# Reading the interface between a minibinder and a response regulator

The target is a bacterial response regulator receiver protein, possibly a single domain of it. Its site consists of a helix and a neighbouring loop region, where hydrophobic side chains lie among positively charged ones.

Target sequence: MKSIDILIADDEPHIVRALSFIFSKAGFVVDTAVNGEEALSKCRSLTPRIAFFDLVMPKLDGIQLCQLIKAETRQQTPYIIILTCKGQDIDKEMCLTAGANDFMTKPFSPKEVMEKVRFLLGEE

Starting design, a helical minibinder of 64 residues: SYREYIKELLENATKALDELYARGLQDEFLKAFFLYMKIKKYYDDGEEVPEEYIERMKEIIKSV

Structure prediction before any mutation:
Amino acid sequence: MKSIDILIADDEPHIVRALSFIFSKAGFVVDTAVNGEEALSKCRSLTPRIAFFDLVMPKLDGIQLCQLIKAETRQQTPYIIILTCKGQDIDKEMCLTAGANDFMTKPFSPKEVMEKVRFLLGEE
Amino acid sequence: SYREYIKELLENATKALDELYARGLQDEFLKAFFLYMKIKKYYDDGEEVPEEYIERMKEIIKSV
């Protein structure tokens, strides 16, 4: 009970629901969080292989999450994908320095999401 | 106005998404959700939404 495949952290329930359906249907073990504090707690307890963090969330935002996970990790860290919206002025260099590995812009398609996960995990 | 019309469409779509999810209709939820995202992109960009997308979303909303 130490690891899951994918953690999805977004305070928008439809995003969380959609991604959870897609990844669970593909056979991945998924958990979700609706704010940054819940996401951090689950990263510590469930050690996800991939984490999707919305950039803007209550409690801890996506950048703060990256910073905390990177600072605390003496174990495996997740591959962190930041979810952004079109029109957000994101400093990608700041996110990468904080520990983010990749970005995905909303809106995305089911194909884009699955291709990224399959590439990273080497699975269907 | 046109923008208010699309805004109301999107609001009604989120209610339909909630209902589809509550009923456990996963395929219908995903179809509706990704159509919602396409329409929202046009709306957020200040662009005209393709009529095909509007009509398909209206059918989904009416069916729920």
């Amino acid at each position: 009970m130490k690891s899951i495949d994918i953690l999805i952290a977004d305070d928008e329930p439809h995003i969380v629901r959609a991604l959870s359906f897609i990844f669970s249907k593909a056979g991945f073990v998924v958990d979700t969080a609706v704010n940054g504090e819940e996401a951090l707690s689950k990263c510590r307890s469930l050690t996800p292989r991939i984490a999707f963090f919305d950039l803007v969330m209550p409690k801890l935002d996506g950048i703060q999450l990256c910073q905390l996970i990177k600072a605390e990790t003496r174990q495996q860290t997740p591959y962190i994908i930041i979810l952004t919206c079109k029109g957000q002025d994101i400093d990608k260099e700041m996110c990468l320095t904080a520990g983010a590995n990749d970005f995905m812009t909303k809106p995305f398609s089911p194909k884009e999401v699955m291709e990224k996960v399959r590439f990273l995990l080497g699975e269907e | 106005s046109y923008r208010e019309y699309i805004k109301e469409l999107l609001e009604n779509a989120t209610k339909a998404l909630d209902e589809l999810y509550a009923r456990g209709l996963q395929d219908e939820f995903l179809k509706a959700f990704f159509l919602y995202m396409k329409i929202k992109k046009y709306y957020d960009d200040g662009e005209e939404v393709p009529e095909e997308y509007i009509e398909r979303m209206k059918e989904i909303i009416k069916s729920v």

The target helix presents His14, Ile15, Arg17, Ala18, Phe21, Ile22 and Lys25, with the stretch from Lys106 to Pro110 alongside. The binder meets this surface with its first two helices. Nothing here is measured at the bench: structures and effects on binding alike are computed. Each step makes one or more replacements in the binder, starting from the running best.

## The target loop and the edge of the target helix

Is predicted binding diminished in the p.Met37Trp variant?

Result: No, it is enhanced. Met37, on binder helix 2, rests against target Pro107 and Phe108. Tryptophan keeps both and also reaches target Ile15 and Lys106, although binder Phe34 loses touch with Phe108. The broad ring probably fills the space between helix and loop more fully. This variant becomes the running best.

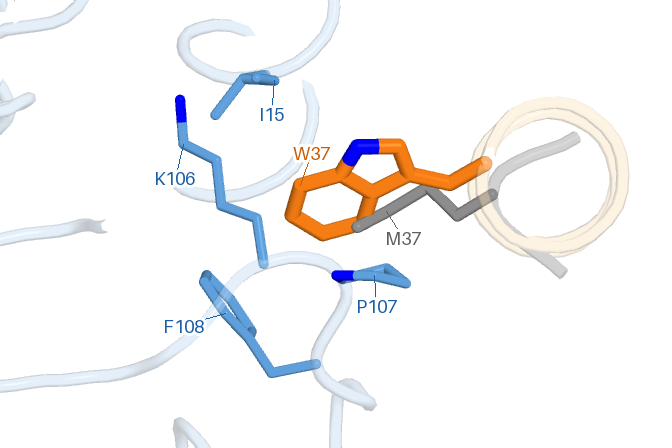
The p.Met37Trp replacement beside target Ile15, Lys106, Pro107 and Phe108, with the old side chain gray, the new one orange and target residues blue. These views use one predicted model apiece and draw its polar contacts as dashes; the description keeps to bonds found in a majority of the models.

Should the p.Asp18Gln variant bind worse than the running best?

Result: Yes, it is predicted to bind worse. Asp18, on binder helix 1, forms a hydrogen bond with target His14 and a salt bridge with target Arg17. Neutral glutamine makes neither and only grazes His14, which suggests that the negative charge matters. Asp18 stays.

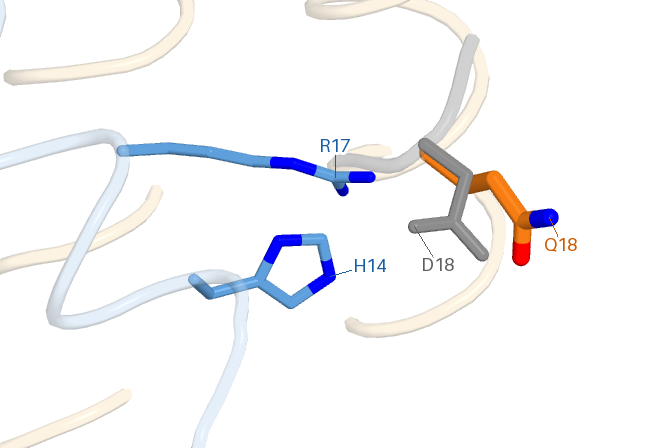
The p.Asp18Gln replacement beside target His14 and Arg17.

So if we introduce p.Tyr5Glu, p.Thr14Ile and p.Gln26Pro, does binding go down?

Result: No, predicted binding goes up. Binder position 5 has no lasting target contact either way, position 14 still touches target His14, and position 26 still touches target Phe21, so the contacts do not explain the gain. Isoleucine is more hydrophobic than threonine, and proline can suit the start of a helix, but no single replacement can be credited. All three are carried forward.

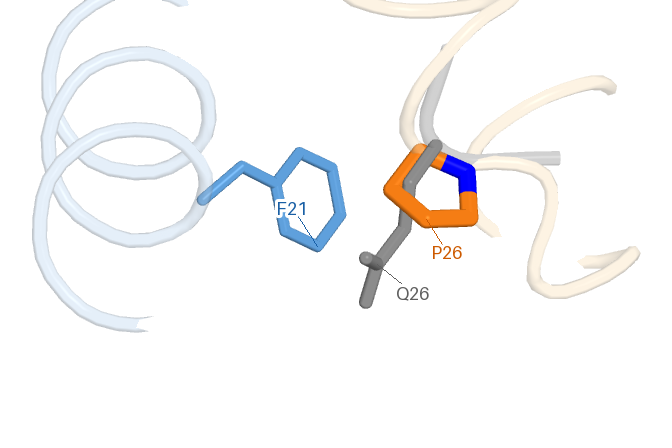
The p.Gln26Pro replacement beside target Phe21.

## Around target His14 and Arg17

Now p.Asp18Glu, p.Phe29Tyr, p.Leu30Val and p.Trp37Phe: keep or toss?

Result: Keep; modelled binding improves. Binder Glu18 preserves both polar links of the aspartate. Binder Tyr29 lies against target His14, Arg17, Ala18 and Phe21, as phenylalanine does, and its hydroxyl adds a hydrogen bond to the His14 backbone. The smaller Val30 gives up target Ala18 but holds Phe21 and Ile22. Binder Phe37 reaches the same partners as tryptophan, and binder Phe34 regains target Phe108. The new hydrogen bond is a plausible contributor, though this step does not isolate it. All four replacements enter the running best.

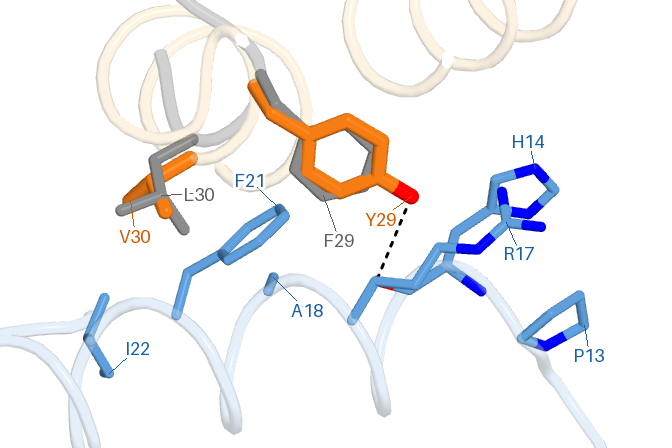
The p.Phe29Tyr and p.Leu30Val replacements against target His14, Arg17, Ala18, Phe21 and Ile22.

Is the combination of p.Ile14Leu, p.Glu18Asp and p.Tyr29Trp harmful or helpful?

Result: Very harmful, by prediction. The variant cannot be placed reliably on the target, so its contacts are unknown. All three original side chains meet target His14. Tryptophan is bulkier than tyrosine and lacks its hydroxyl, so it may fit poorly there, but the other replacements could share the blame. None is retained.

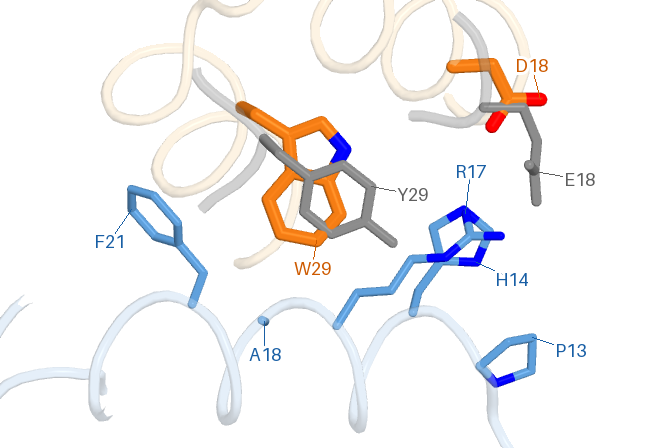
The p.Tyr29Trp and p.Glu18Asp replacements near target His14, Arg17, Ala18 and Phe21.

Compared with the running best, does the p.Glu18Leu version have improved binding?

Result: No, computed binding declines. Leucine touches target His14 but can form neither the hydrogen bond to it nor the salt bridge to target Arg17. Binder Ile14 and Tyr29 also lose their packing against His14, although Tyr29 gains a hydrogen bond to it. As with glutamine, removing the acid seems costly, and Glu18 stays.

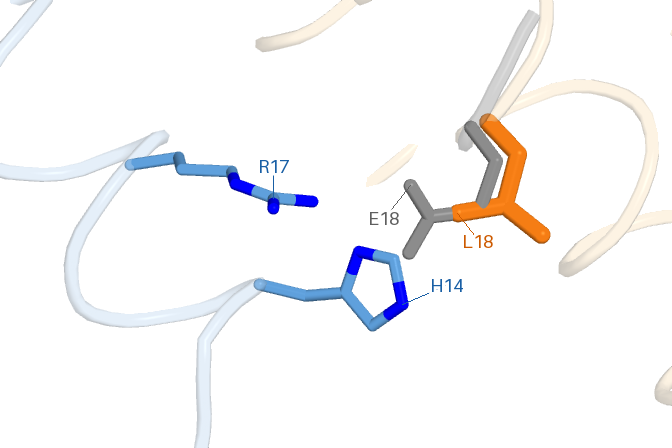
The p.Glu18Leu replacement beside target His14 and Arg17.

## Across the hydrophobic face

Is predicted binding diminished in the variant with p.Leu17Ser, p.Glu18His, p.Tyr21Ala and p.Phe34Met?

Result: Yes, greatly, and no dependable bound arrangement emerges. In the running best, Leu17 touches target His14, Tyr21 covers target Arg17 and Phe21, and Phe34 meets target Phe108, Ser109 and Pro110. Giving up hydrophobic bulk along with the acid at binder position 18 probably removes too much support at once. The variant is dropped.

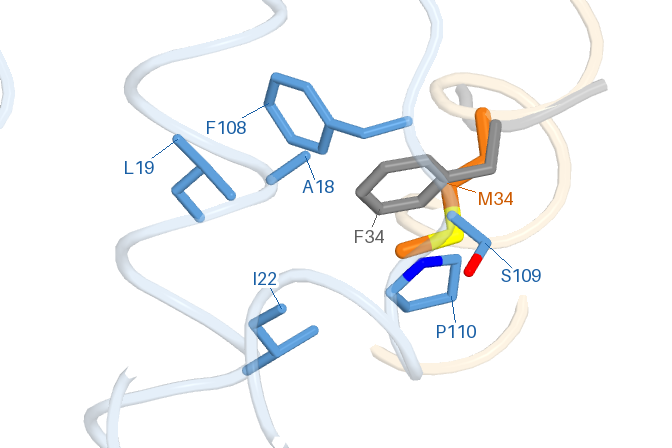
The p.Phe34Met replacement, laid onto the earlier design's pose, near target Ile22, Phe108, Ser109 and Pro110.

Should a variant with p.Tyr29Glu, p.Phe34Tyr and p.Lys41Arg bind worse than the running best?

Result: Yes, it is expected to bind far worse, and its position on the target is uncertain. Glutamate puts a charge where a ring covers the target helix, tyrosine adds a hydroxyl near the target loop, and arginine replaces a lysine that touches target Pro107. Polar groups are costly to bury without partners, which may account for the loss. The running best stands.

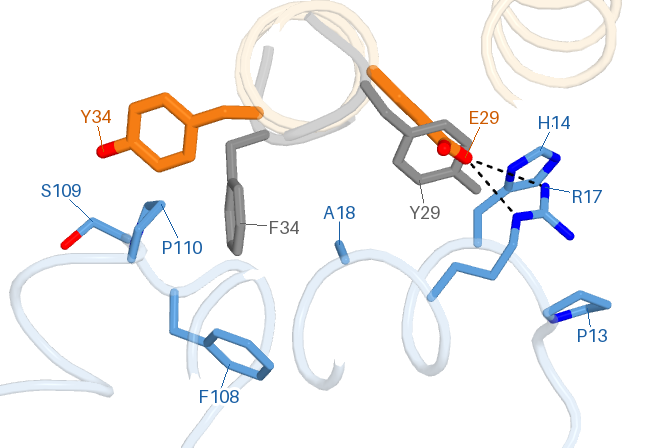
The p.Phe34Tyr and p.Tyr29Glu replacements near target His14, Arg17, Phe108 and Pro110.

So if we introduce p.Ile14Leu, p.Val30Ile and p.Phe37Leu, does binding go down?

Result: Yes, predicted binding drops steeply. Binder Ile30 keeps valine's partners, but Leu37 holds only target Pro107, losing Ile15, Lys106 and Phe108. Binder Leu14 merely brushes target His14, which also loses its hydrogen bond with Glu18 and exchanges packing with Tyr29 for a hydrogen bond. Both ends of the interface appear to loosen, and nothing is carried forward.

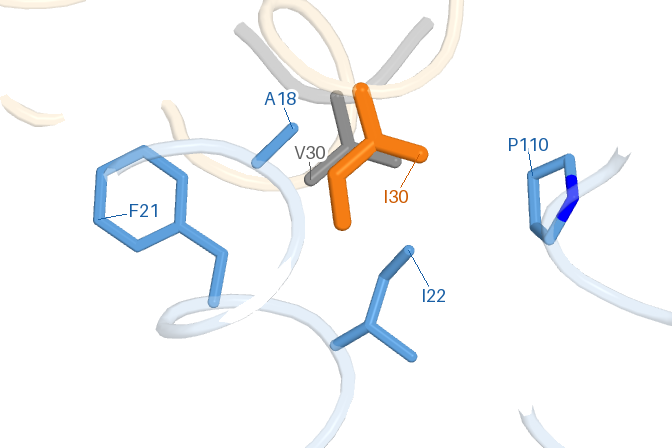
The p.Val30Ile replacement among target Ala18, Phe21, Ile22 and Pro110.

Now p.Val30Ile, p.Phe33Met, p.Phe34Tyr and p.Phe37His: keep or toss?

Result: Toss; modelled binding worsens severely, with no trustworthy complex to inspect. In the running best, Phe33 sits against target His14, Ile15 and Ala18, while binder Phe34 and Phe37 cover the loop region. Making all three more flexible or more polar plausibly breaks up a continuous hydrophobic surface.

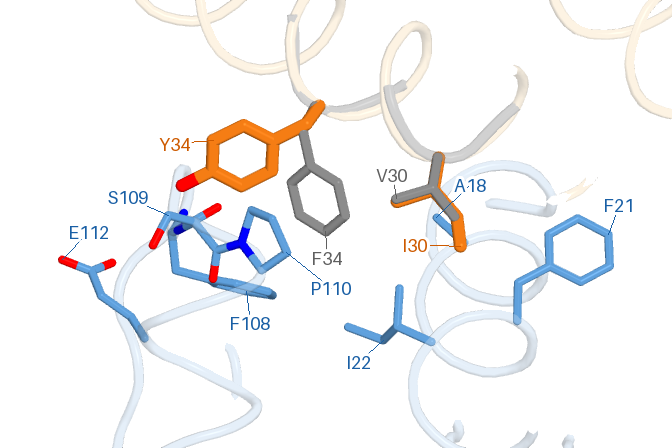
The p.Phe34Tyr and p.Val30Ile replacements, laid onto the earlier design's pose, near target Phe21, Ile22, Phe108 and Pro110.

Is the combination of p.Ile14Lys, p.Glu18Asp and p.Phe37Met harmful or helpful?

Result: Strongly harmful, the prediction says. Binder Lys14 only skims target Glu12 and His14. The shorter Asp18 keeps the salt bridge to target Arg17 but loses the hydrogen bond to His14, while binder Tyr29 gains one. Binder Met37 lets go of target Phe108. Aspartate makes both polar links in earlier designs, so its shortfall here probably depends on its neighbours. The variant is set aside.

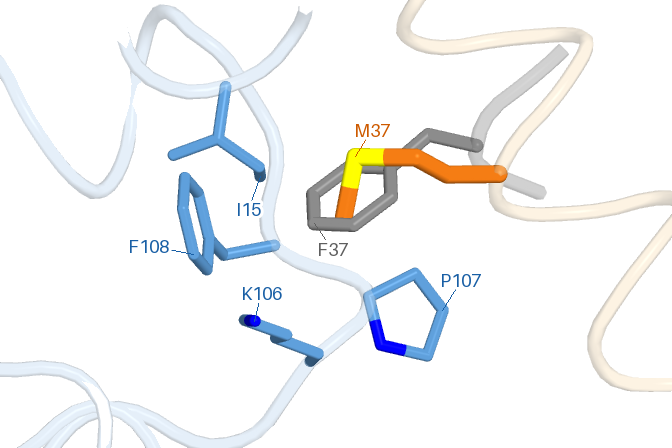
The p.Phe37Met replacement beside target Ile15, Lys106, Pro107 and Phe108.

## Target Phe21 and its surroundings

Compared with the running best, does the version with p.Tyr21Leu, p.Tyr29Arg and p.Val30Ala have improved binding?

Result: No, computed binding declines sharply, and the binder's placement is unresolved. All three original residues touch target Phe21. Leucine and alanine offer it less surface, and arginine brings a positive charge toward target Arg17. Either effect could contribute, and the running best is unchanged.

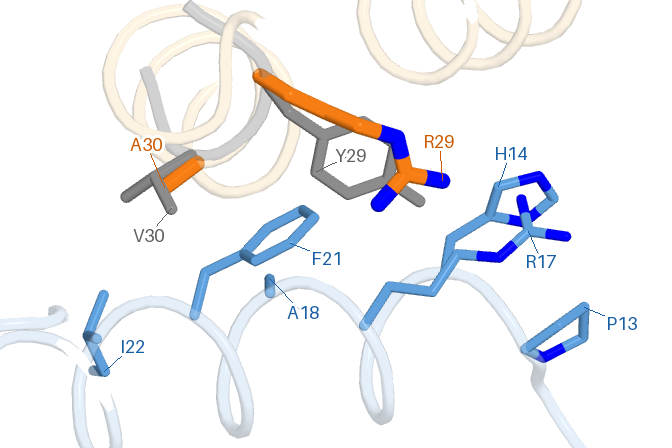
The p.Tyr29Arg and p.Val30Ala replacements, laid onto the earlier design's pose, near target His14, Arg17, Phe21 and Ile22.

Is predicted binding diminished in the variant with p.Tyr21Trp, p.Tyr29Met and p.Phe33Thr?

Result: Yes, by a wide margin. Binder Trp21 and Met29 each retain only target Arg17, so their hold on Phe21 and the backbone hydrogen bond are gone. Binder Thr33 loses target Ile15, and the unchanged Phe37 parts from target Lys106, Pro107 and Phe108. New contacts from binder Glu18, Asp27 and Val30 do not compensate. The rings facing the target helix may therefore help seat the binder on the loop too. They stay as they are.

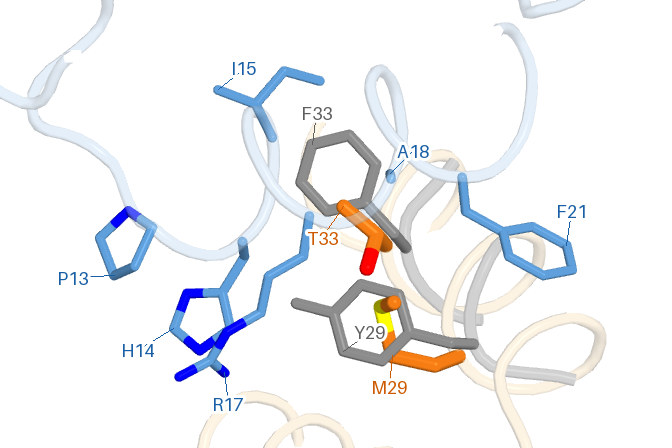
The p.Tyr29Met and p.Phe33Thr replacements against target His14, Ile15, Arg17, Ala18 and Phe21.

Should a variant with p.Phe33Tyr, p.Phe34Met and p.Lys38Leu bind worse than the running best?

Result: Yes, far worse in the model, and the binder shifts on the target. Its Tyr33 forms a hydrogen bond to target Glu12 but leaves Ala18. Its Met34 trades target Ser109 and Pro110 for Pro107, which Leu38 also meets more fully than lysine does. Binder Pro26 and Asp27 find new contacts, but Leu17's packing and Glu18's hydrogen bond with target His14 disappear, as does Asp27's salt bridge to target Lys25. The gains seem not to repay the displacement, and the variant is dropped.

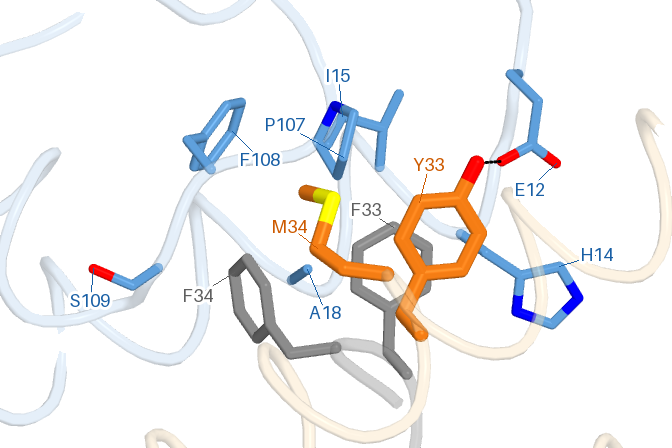
The p.Phe34Met and p.Phe33Tyr replacements near target Glu12, His14, Ile15, Pro107 and Phe108.

So if we introduce p.Tyr21His, does binding go down?

Result: Yes, predicted binding drops. Tyrosine on binder helix 1 spans target Arg17 and Phe21, whereas the smaller, more polar histidine reaches only Arg17. The larger tryptophan also misses Phe21 in its combined variant, so fit probably matters more than size alone. Tyr21 stays.

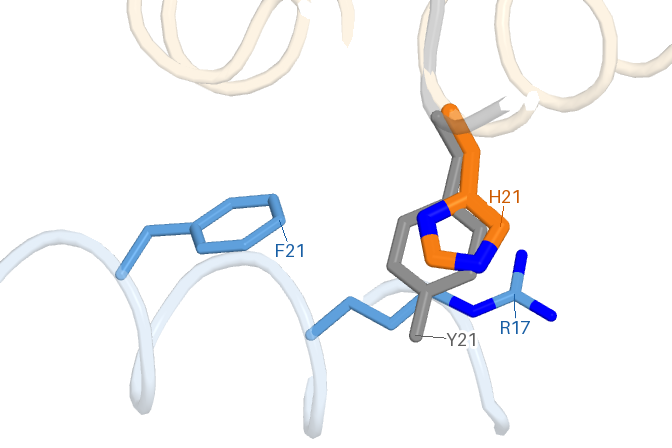
The p.Tyr21His replacement beside target Arg17 and Phe21.

Now p.Glu18Asp, p.Tyr29Phe and p.Val30Leu: keep or toss?

Result: Toss; modelled binding worsens. This step restores three starting residues. Binder Asp18 keeps both polar links and Leu30 regains target Ala18, but Phe29 cannot form the hydrogen bond to the backbone of target His14. That supports a role for the tyrosine hydroxyl without separating it from the other two changes.

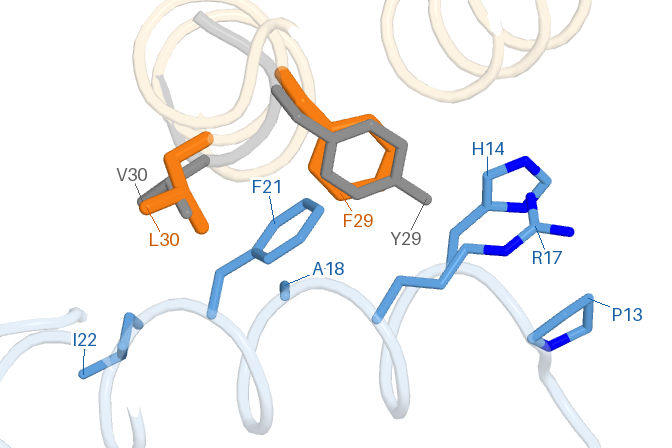
The p.Tyr29Phe and p.Val30Leu replacements against target His14, Arg17, Ala18, Phe21 and Ile22.

## Binder helix 2 against the target loop

Is p.Phe34Tyr harmful or helpful?

Result: Very harmful, by prediction. One added hydroxyl leaves the binder without a reliable position on the target. Phenylalanine nestles against target Phe108, Ser109 and Pro110, where there may be neither room nor a partner for a polar tip. This replacement alone could account for the losses in both earlier combinations containing it. Phe34 stays.

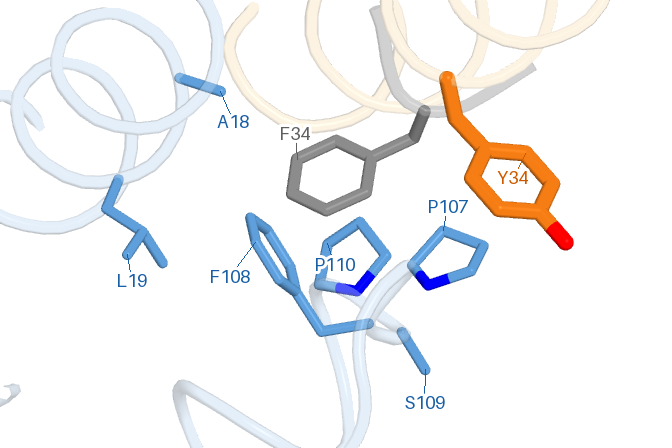
The p.Phe34Tyr replacement among target Ala18, Leu19, Phe108, Ser109 and Pro110.

Compared with the running best, does the version with p.Tyr29Leu, p.Val30Leu, p.Phe37Tyr and p.Ile54Val have improved binding?

Result: No, computed binding declines greatly, and no credible complex forms. Binder position 29 loses its ring and hydroxyl, while position 37 gains a hydroxyl near the target loop. Ile54, on binder helix 3, has no lasting target contact, so any effect there is probably indirect. The causes cannot be separated, and none of the replacements is kept.

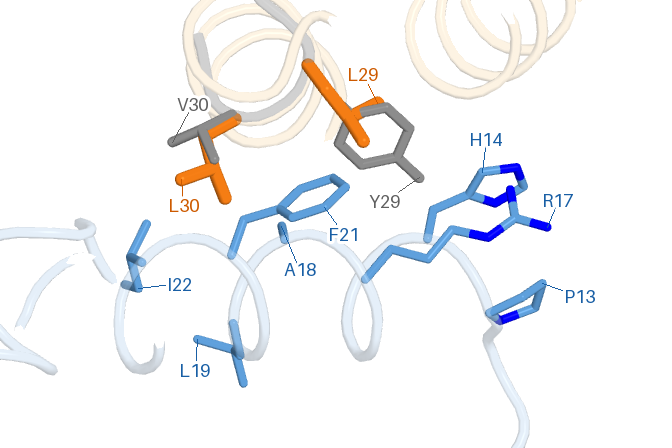
The p.Tyr29Leu and p.Val30Leu replacements, laid onto the earlier design's pose, near target His14, Arg17, Phe21 and Ile22.

## The whole interface

The overall best design comes from the fourth step and is predicted to bind far better than the start, with a confidently modelled interface. Relative to the start, it carries p.Tyr5Glu, p.Thr14Ile, p.Asp18Glu, p.Gln26Pro, p.Phe29Tyr, p.Leu30Val and p.Met37Phe.

Final sequence: SYREEIKELLENAIKALEELYARGLPDEYVKAFFLYFKIKKYYDDGEEVPEEYIERMKEIIKSV

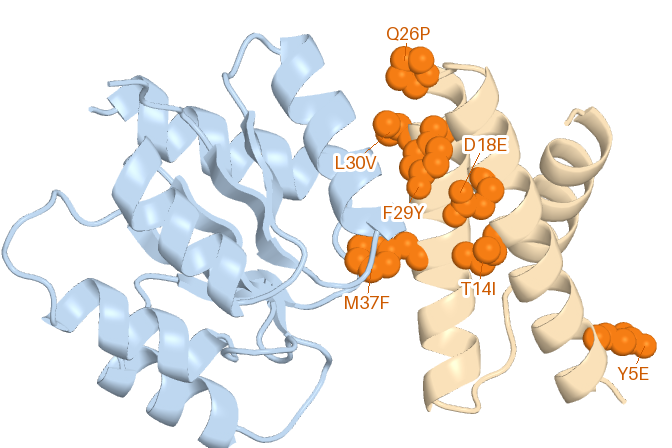
The whole final complex, with the target pale blue, the binder pale orange and side chains that differ from the start as orange spheres.

What does this target want from a binder? The predictions favor an aromatic face on binder helix 2. Tyr29 covers the target helix and bonds to its backbone, Phe33 meets target His14, Ile15 and Ala18, and Phe34 lies against target Phe108 to Pro110. A large hydrophobic ring at binder position 37, phenylalanine in the best design, bridges target Ile15 and the loop.

Around that core, they favor an acid at binder position 18 for target His14 and Arg17, and tyrosine at position 21 for target Arg17 and Phe21. Binder Ile14, Leu17, Pro26 and Val30 supply nonpolar contacts and Asp27 pairs with target Lys25, though none of these is tested alone.

The predictions most directly disfavor a hydroxyl on binder Phe34, a neutral residue at position 18 and histidine at position 21. The combined replacements also argue against trading the central rings for smaller, flexible or charged side chains, and against new contacts that pull the binder away from its hold on the target helix and loop.